# Side-chain swaps in a nanobody against a reverse transcriptase RNase H-like domain

The nanobody covered a mostly helical surface of a reverse transcriptase RNase H-like domain-containing protein, where exposed hydrophobic side chains lay among polar and charged ones. All structures and binding outcomes here were predictions from modelled, scored interfaces, not measurements.

Target sequence: MSSPVLIAPDFEKQFKLAVDASDNGIGAVLLQADEHGVDHPVCYYSKKFDKHQKNYSTIEKETLALILGLQHFDVYLGTTSFPITVYTDHNPLTFLSKMKNKNQRLMRWSLFLQSYNVDIKHIKGEDNVVPDSLSRI

Starting nanobody: QLQLVESGGGLVQPGGSLRLSCEASGFTSSIDVEGWYRQAPGKQRELVAFIRSNGRTNYADSVKGRFTISRDNAKNTVYLQMNSLRPEDTAIYYCAAIVIRSGSVDDYWGKGTPVTVSS

Co-folded model of the target and the binder:
Amino acid sequence: MSSPVLIAPDFEKQFKLAVDASDNGIGAVLLQADEHGVDHPVCYYSKKFDKHQKNYSTIEKETLALILGLQHFDVYLGTTSFPITVYTDHNPLTFLSKMKNKNQRLMRWSLFLQSYNVDIKHIKGEDNVVPDSLSRI
Amino acid sequence: QLQLVESGGGLVQPGGSLRLSCEASGFTSSIDVEGWYRQAPGKQRELVAFIRSNGRTNYADSVKGRFTISRDNAKNTVYLQMNSLRPEDTAIYYCAAIVIRSGSVDDYWGKGTPVTVSS
């Protein structure tokens, strides 16, 4: 587990996306597995929140990390035929519930999210180190 | 100043067709995704179809094969061609757009155009 070495994208393979948000911004990393199933970074992204976004709820900030990550990496993700595995330290069931009927911002954002074929997987925050670090810059 | 304006709704018999239009005005940036939602009385608003800036489209299962979404970039207009209409397609149809620029996610909605499918 040395320093991250970026790999060239392979459009014939699945992409994965890990995202996280802090109080100050979002971080995202685009990943692909090698022949041994080990994920390697393709590209990094981070963005600071503006003053309005800093006041978003935790789930809104996490959703924004996903939206901005997907949009930033659209050149890779927008044409893939594979599901995009998304790693987040937030519960996917809470995510879907808020999108469905309770959070008006998330409901309005759902058009964009539904335009991607994502498969969201929960991981512990301690395992989501790179996006978490990027979100704090 | 930024507007989405729907048109083309109305009353139609089952089995009939309608074409909805959504004209976008005042947008200086490209729109990341545009789509159609619908809301029947007493029900939640649901996605019907979308079209992305790269031309990719998709449809709700309930309309797949009957509805077609398309875009005319010269007119800044998105169309929803609705064929083989059924009474359960009765709803207010809303055009929506998402623009993402400089980390800001902005959503835009039209006022809606009513569609009634009945004899």

Numbering was sequential along each chain and followed no antibody scheme. Every swap was made in the binder, on the best design so far, called the incumbent.

## Design 1

Tyrosine went in place of Val33, leucine in place of Glu34 and histidine in place of Arg101. Val33 had rested on target Leu111 and Phe112, Glu34 had grazed Leu111, and Arg101 had no steady partner. Predicted affinity decreased sharply, and no reliable pose emerged. The tyrosine may have crowded a spot suited to valine, though its effect was not isolated.

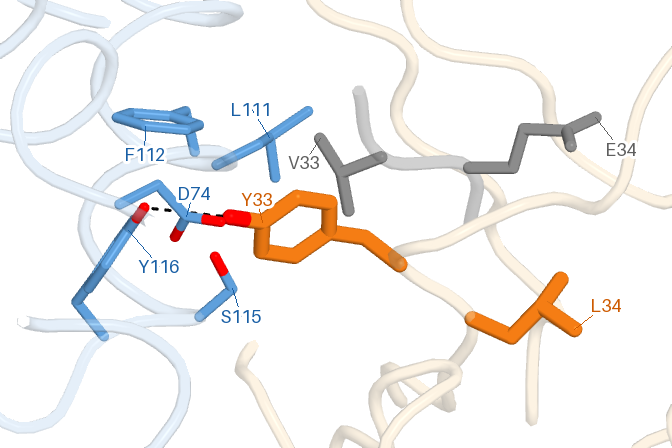
Tyrosine in place of Val33 and leucine in place of Glu34, with old side chains gray, new ones orange and target residues, including Leu111 and Phe112, blue. Throughout, dashed lines are the polar contacts of just the one model drawn; the description keeps to bonds found in a majority of the models.

## Design 2

This design carried phenylalanine in place of Val33, glutamine in place of Arg52 and proline in place of Asp107. Val33 had covered target Leu111 and Phe112, while Arg52 and Asp107 had formed salt bridges to target Asp74 and Arg108, respectively. It was predicted to bind far worse. Its placement was uncertain, plausibly reflecting added bulk and lost charge pairing.

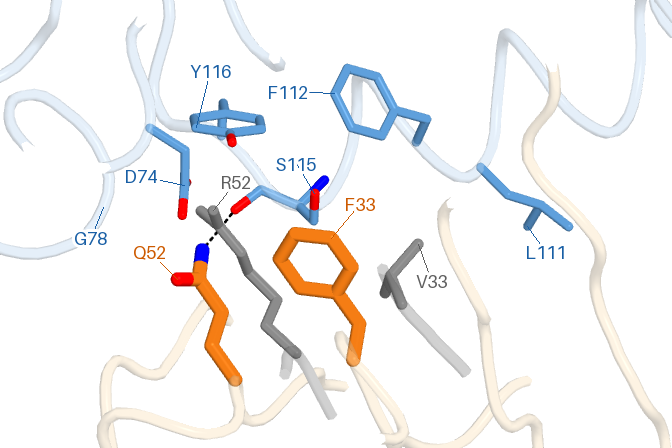
Glutamine in place of Arg52 and phenylalanine in place of Val33, with target Asp74 and Phe112.

## Design 3

Methionine went in place of Val33 and valine in place of Glu34, both beside target Leu111, with asparagine in place of Arg52, which had engaged target Asp74, Ser115 and Tyr116. The combination was predicted to be very damaging. No dependable complex formed, perhaps because asparagine lacks arginine's reach and charge.

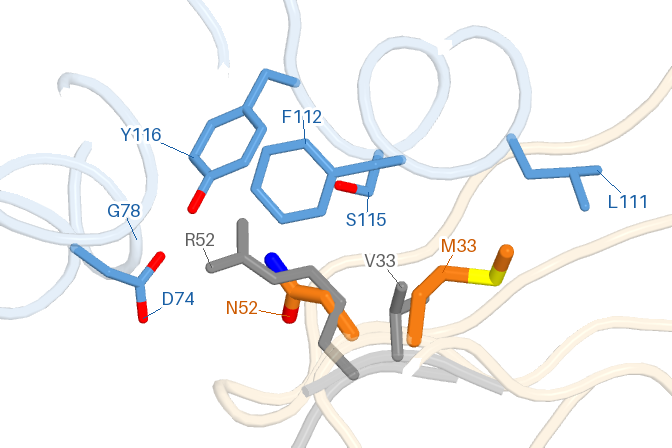
Asparagine in place of Arg52 and methionine in place of Val33, with target Asp74, Phe112 and Tyr116.

## Design 4

The swaps were histidine in place of Asp32, asparagine in place of Gly103 and glycine in place of Ser104. Asp32 had touched target Phe112, and the Gly103 backbone had hydrogen-bonded to target Gln53, which Ser104 brushed. The design was far inferior by the score. Its pose was unresolved, and moving the glycine may have disturbed a turn in CDR3.

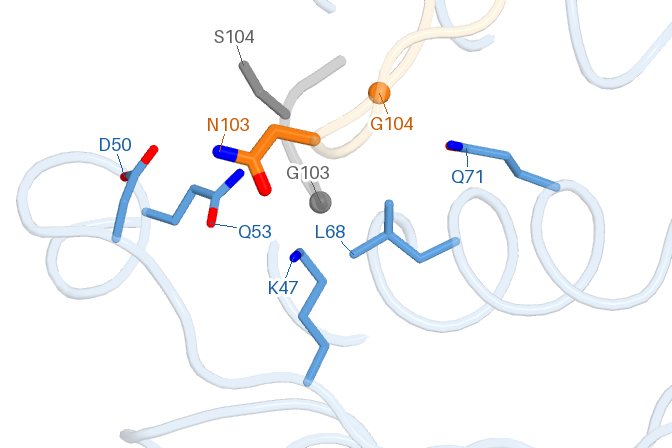
Asparagine in place of Gly103 and glycine in place of Ser104, with target Gln53.

## Design 5

Methionine in place of Glu34 and tyrosine in place of Ser104 altered residues that had only skimmed target Leu111 and Gln53, respectively. Predicted affinity decreased greatly. Tyr104 lay against target Asp50 and Gln53 and hydrogen-bonded to the former, while Met34 found no partner. Binder Asp32 left target Phe112 and binder Tyr37 lost its bond to target Ser110, suggesting that peripheral gains came at the expense of central fit.

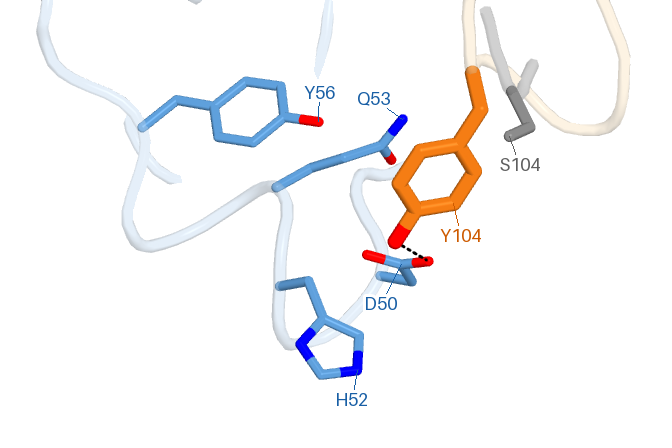
Tyrosine in place of Ser104, with target Asp50 and Gln53.

## Design 6

Methionine went in place of Val33, over target Leu111 and Phe112, and isoleucine in place of Gly103, the partner of target Gln53. The pair was predicted to be very harmful. The binder could not be placed reliably, consistent with either position needing a small residue.

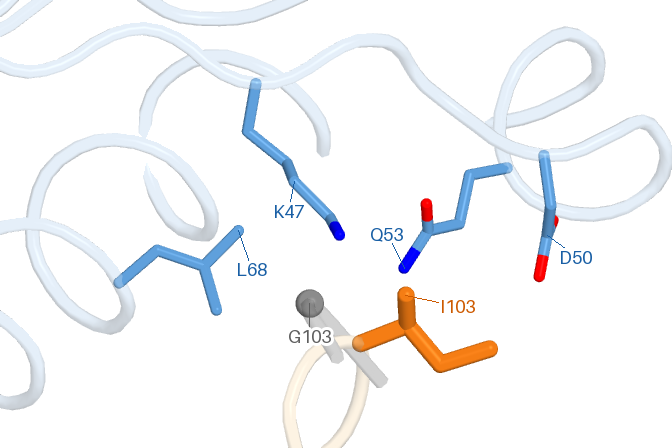
Isoleucine in place of Gly103, with target Gln53 and Leu68.

## Design 7

Phenylalanine went in place of Ser102, which had grazed target Lys47, and asparagine in place of Asp107, which had paired with target Arg108. The design was predicted to bind much worse. Without a trustworthy pose, the contacts could not separate the effect of added bulk from that of lost charge.

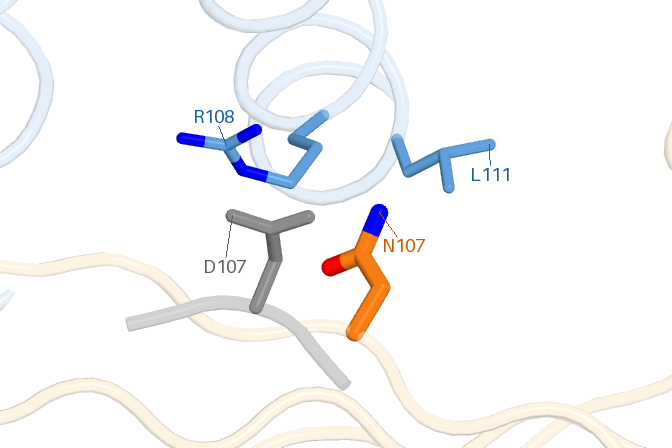
Asparagine in place of Asp107, with target Arg108 and Leu111.

## Design 8

Threonine in place of Arg56 accompanied alanine in place of Ile98. Arg56 had hydrogen-bonded to the backbone of target Thr80, and Ile98 had pressed against target Leu111 and Phe112. The result was markedly inferior by the score. Thr56 bonded to the backbone of target Gly78, which binder Asn54 released, and Ala98 scarcely reached the hydrophobic pair. Poorer packing probably contributed.

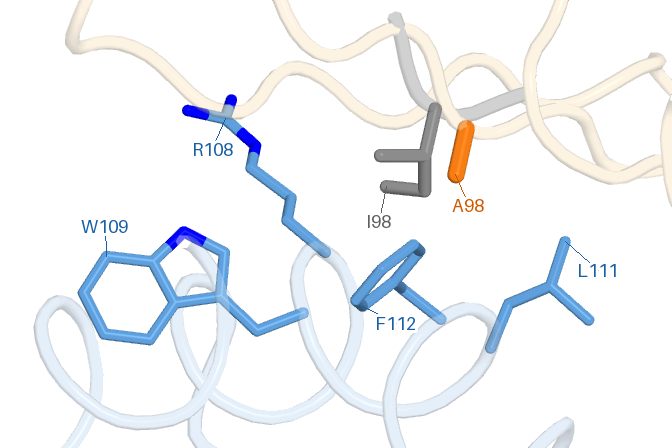
Alanine in place of Ile98, with target Leu111 and Phe112.

## Design 9

Aspartate went in place of Ser53 and glycine in place of Asn58, two CDR2 residues without steady target contacts. Predicted affinity increased greatly, and this design replaced the starting nanobody as the incumbent. The contacts did not explain the gain: Asp53 sat near the like charge of target Asp74, Gly58 had no steady partner, and binder Phe50 left target Gln114. A change in loop conformation was one possibility.

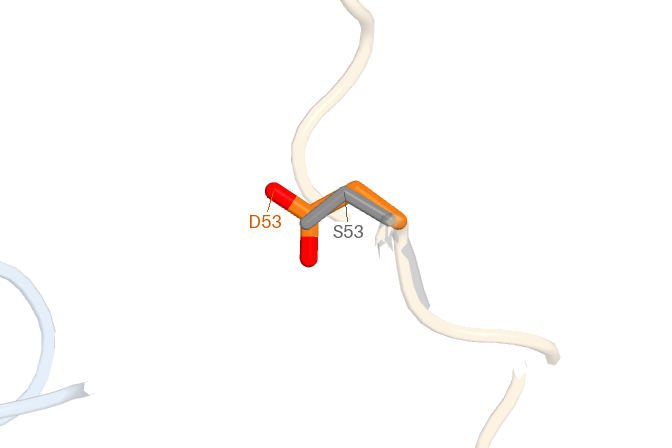
Aspartate in place of Ser53, with no target residue near enough to draw.

## Design 10

Phenylalanine went in place of Gly35, which had brushed target Leu111, and leucine in place of Ile100, which had rested on target Gln71 and Phe112. The swaps were predicted to be severely damaging. No pose was well supported; the ring may have lacked room, or leucine's different branching may have fitted poorly.

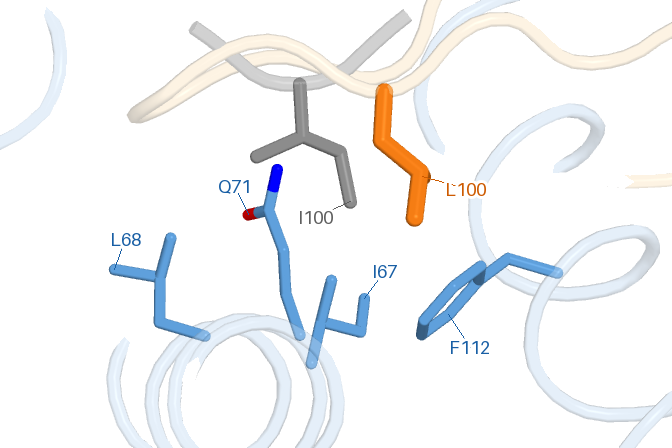
Leucine in place of Ile100, with target Gln71 and Phe112.

## Design 11

This design had asparagine in place of Arg56, arginine in place of Ser102 and isoleucine in place of Asp107. In the incumbent, these had respectively bonded to the target's Gly78 backbone, skimmed its Lys47 and paired with its Arg108. Predicted affinity decreased steeply. The pose was uncertain, so repulsion between the new arginine and target Lys47 remained only a conjecture.

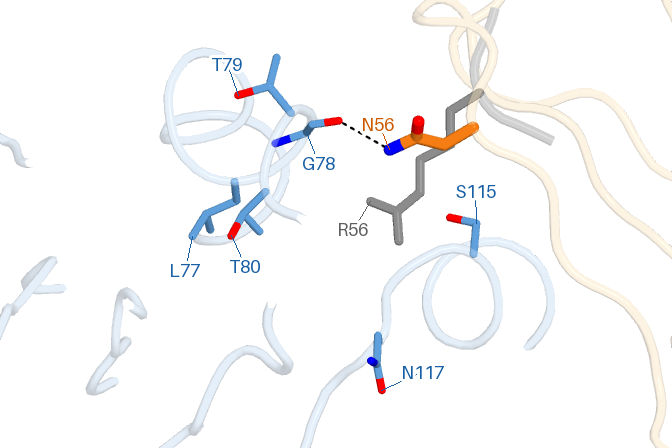
Asparagine in place of Arg56, with target Gly78 and Thr80.

## Design 12

Asparagine in place of Gly35 and glycine in place of Ser102 changed residues in faint contact with target Leu111 and Lys47, respectively. The design was far inferior by the score. Gly102 still grazed Lys47 and Asn35 had no steady partner, but binder Val33 and Asp32 lost their hold on target Leu111 and Phe112, respectively. A side chain at position 35 may have displaced CDR1.

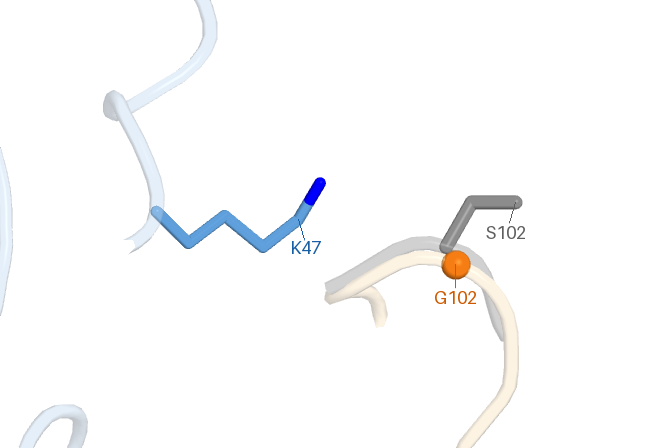
Glycine in place of Ser102, with target Lys47.

## Design 13

CDR3 received glutamine in place of Ser102, serine in place of Gly103 and methionine in place of Val105, formerly in contact with target Lys47 (faintly), Gln53 and Trp109, respectively. The set was predicted to be very harmful. Met105 lay on target Arg108 and Phe112 instead, Gln102 grazed target Gln71, and the backbone bond to Gln53 vanished, suggesting that the loop had shifted.

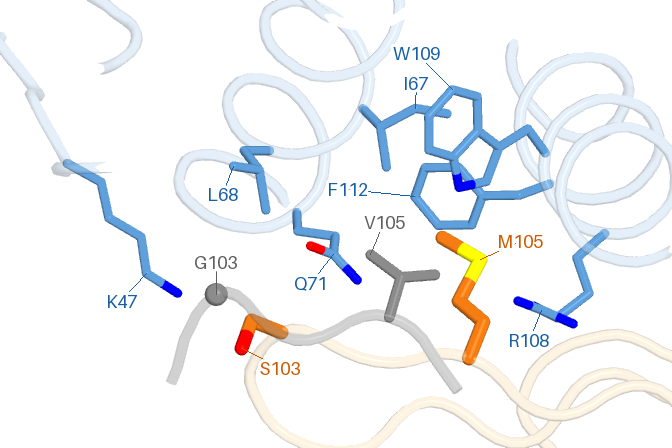
Methionine in place of Val105 and serine in place of Gly103, with target Arg108, Trp109 and Phe112.

## Design 14

The swaps were asparagine in place of Asp32, glycine in place of Ser102 and tyrosine in place of Asp107. Asp32 had touched target Phe112, Ser102 had brushed target Lys47, and Asp107 had paired with target Arg108. The design was predicted to bind better and became the incumbent.

Asn32 hydrogen-bonded to target Gln71, Tyr107 lay against Arg108, and binder Leu47 gained contact with target Leu111. An aromatic ring can interact favorably with arginine, which may have offset the lost salt bridge, although no swap was isolated. The presence of Gly102 here also hinted that Asn35 was the liability in design 12.

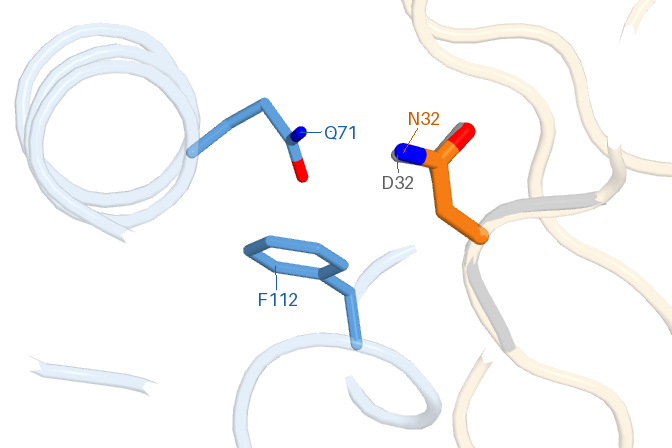
Asparagine in place of Asp32, with target Gln71 and Phe112.

## Design 15

Tryptophan went in place of Arg52, glutamine in place of Arg56 and aspartate in place of Gly102. Arg52 had engaged target Asp74, Ser115 and Tyr116, Arg56 had bonded to the target's Thr80 backbone, and Gly102 had skimmed its Lys47. Predicted affinity decreased sharply. The binder adopted a different pose, with Trp52 on target Leu93, Leu96, Lys102 and Met107, and Gln56 bonded to target Asn101 and Lys102. The arginines had probably helped set the original orientation.

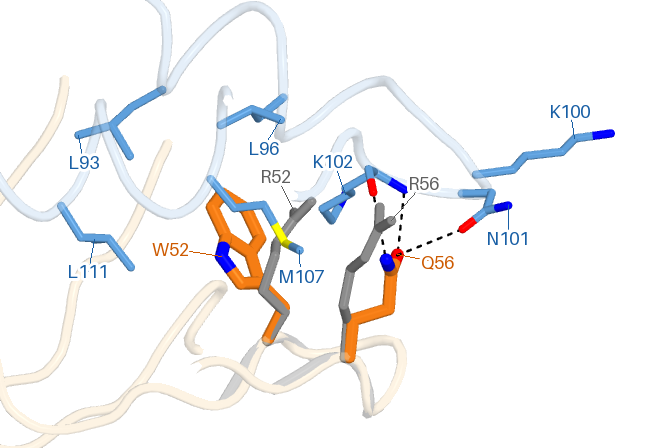
Tryptophan in place of Arg52 and glutamine in place of Arg56, with target Leu93, Asn101 and Met107 and the old binder laid onto the new pose.

## Design 16

Tryptophan went in place of Ala97, which had grazed target Leu111, and glutamate in place of Ile98, which had covered target Trp109, Leu111 and Phe112. The design was predicted to bind far worse. Glu98 touched Leu111 and bonded to the Phe112 backbone, Trp97 had no steady partner, and binder Asn32 released target Gln71. Burying a charge in this hydrophobic patch was probably costly.

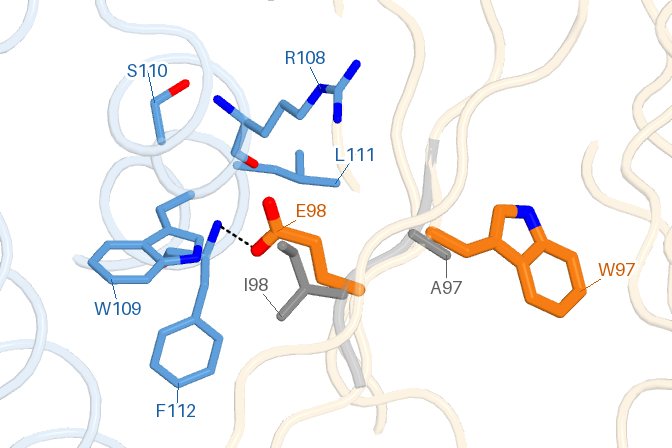
Glutamate in place of Ile98 and tryptophan in place of Ala97, with target Trp109, Leu111 and Phe112.

## What the predictions favored

Design 14 was the best overall, far superior to the start by the score and with a confidently modelled interface. It carried Asp53 and Gly58 from design 9, plus Asn32, Gly102 and Tyr107.

Final nanobody: QLQLVESGGGLVQPGGSLRLSCEASGFTSSINVEGWYRQAPGKQRELVAFIRDNGRTGYADSVKGRFTISRDNAKNTVYLQMNSLRPEDTAIYYCAAIVIRGGSVDYYWGKGTPVTVSS

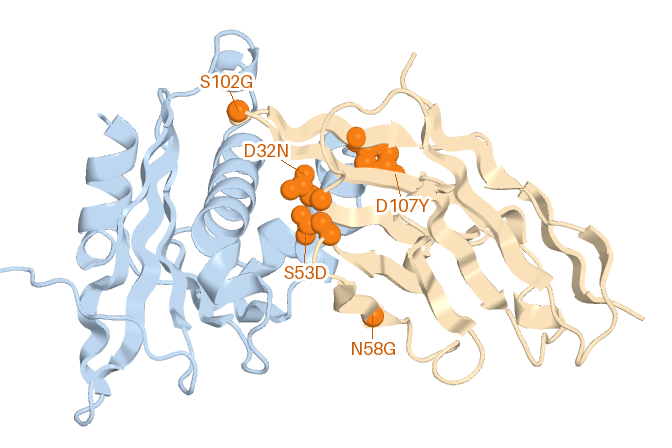
The final complex, with the target pale blue, the binder pale orange and side chains differing from the start as orange spheres.

The predictions favored branched aliphatic side chains at binder positions 33, 98, 100 and 105, covering target Trp109, Leu111 and Phe112 with support from framework Tyr37 and Leu47. Around this core, the preferred binder had Arg52 reaching target Asp74 and Tyr116, Asn54 and Arg56 bonding to the target loop backbone at Gly78 and Thr80, Asn32 bonding to target Gln71, Gly103 bonding to target Gln53, and Tyr107 lying on target Arg108.

The predictions disfavored designs that enlarged binder Val33, replaced Gly35 or Gly103, shrank or charged Ile98, or removed Arg52 or Arg56. Because swaps always came in groups, these preferences remained inferences. Overall, the predictions favored keeping the hydrophobic core snug and its polar anchors intact over adding contacts at the rim.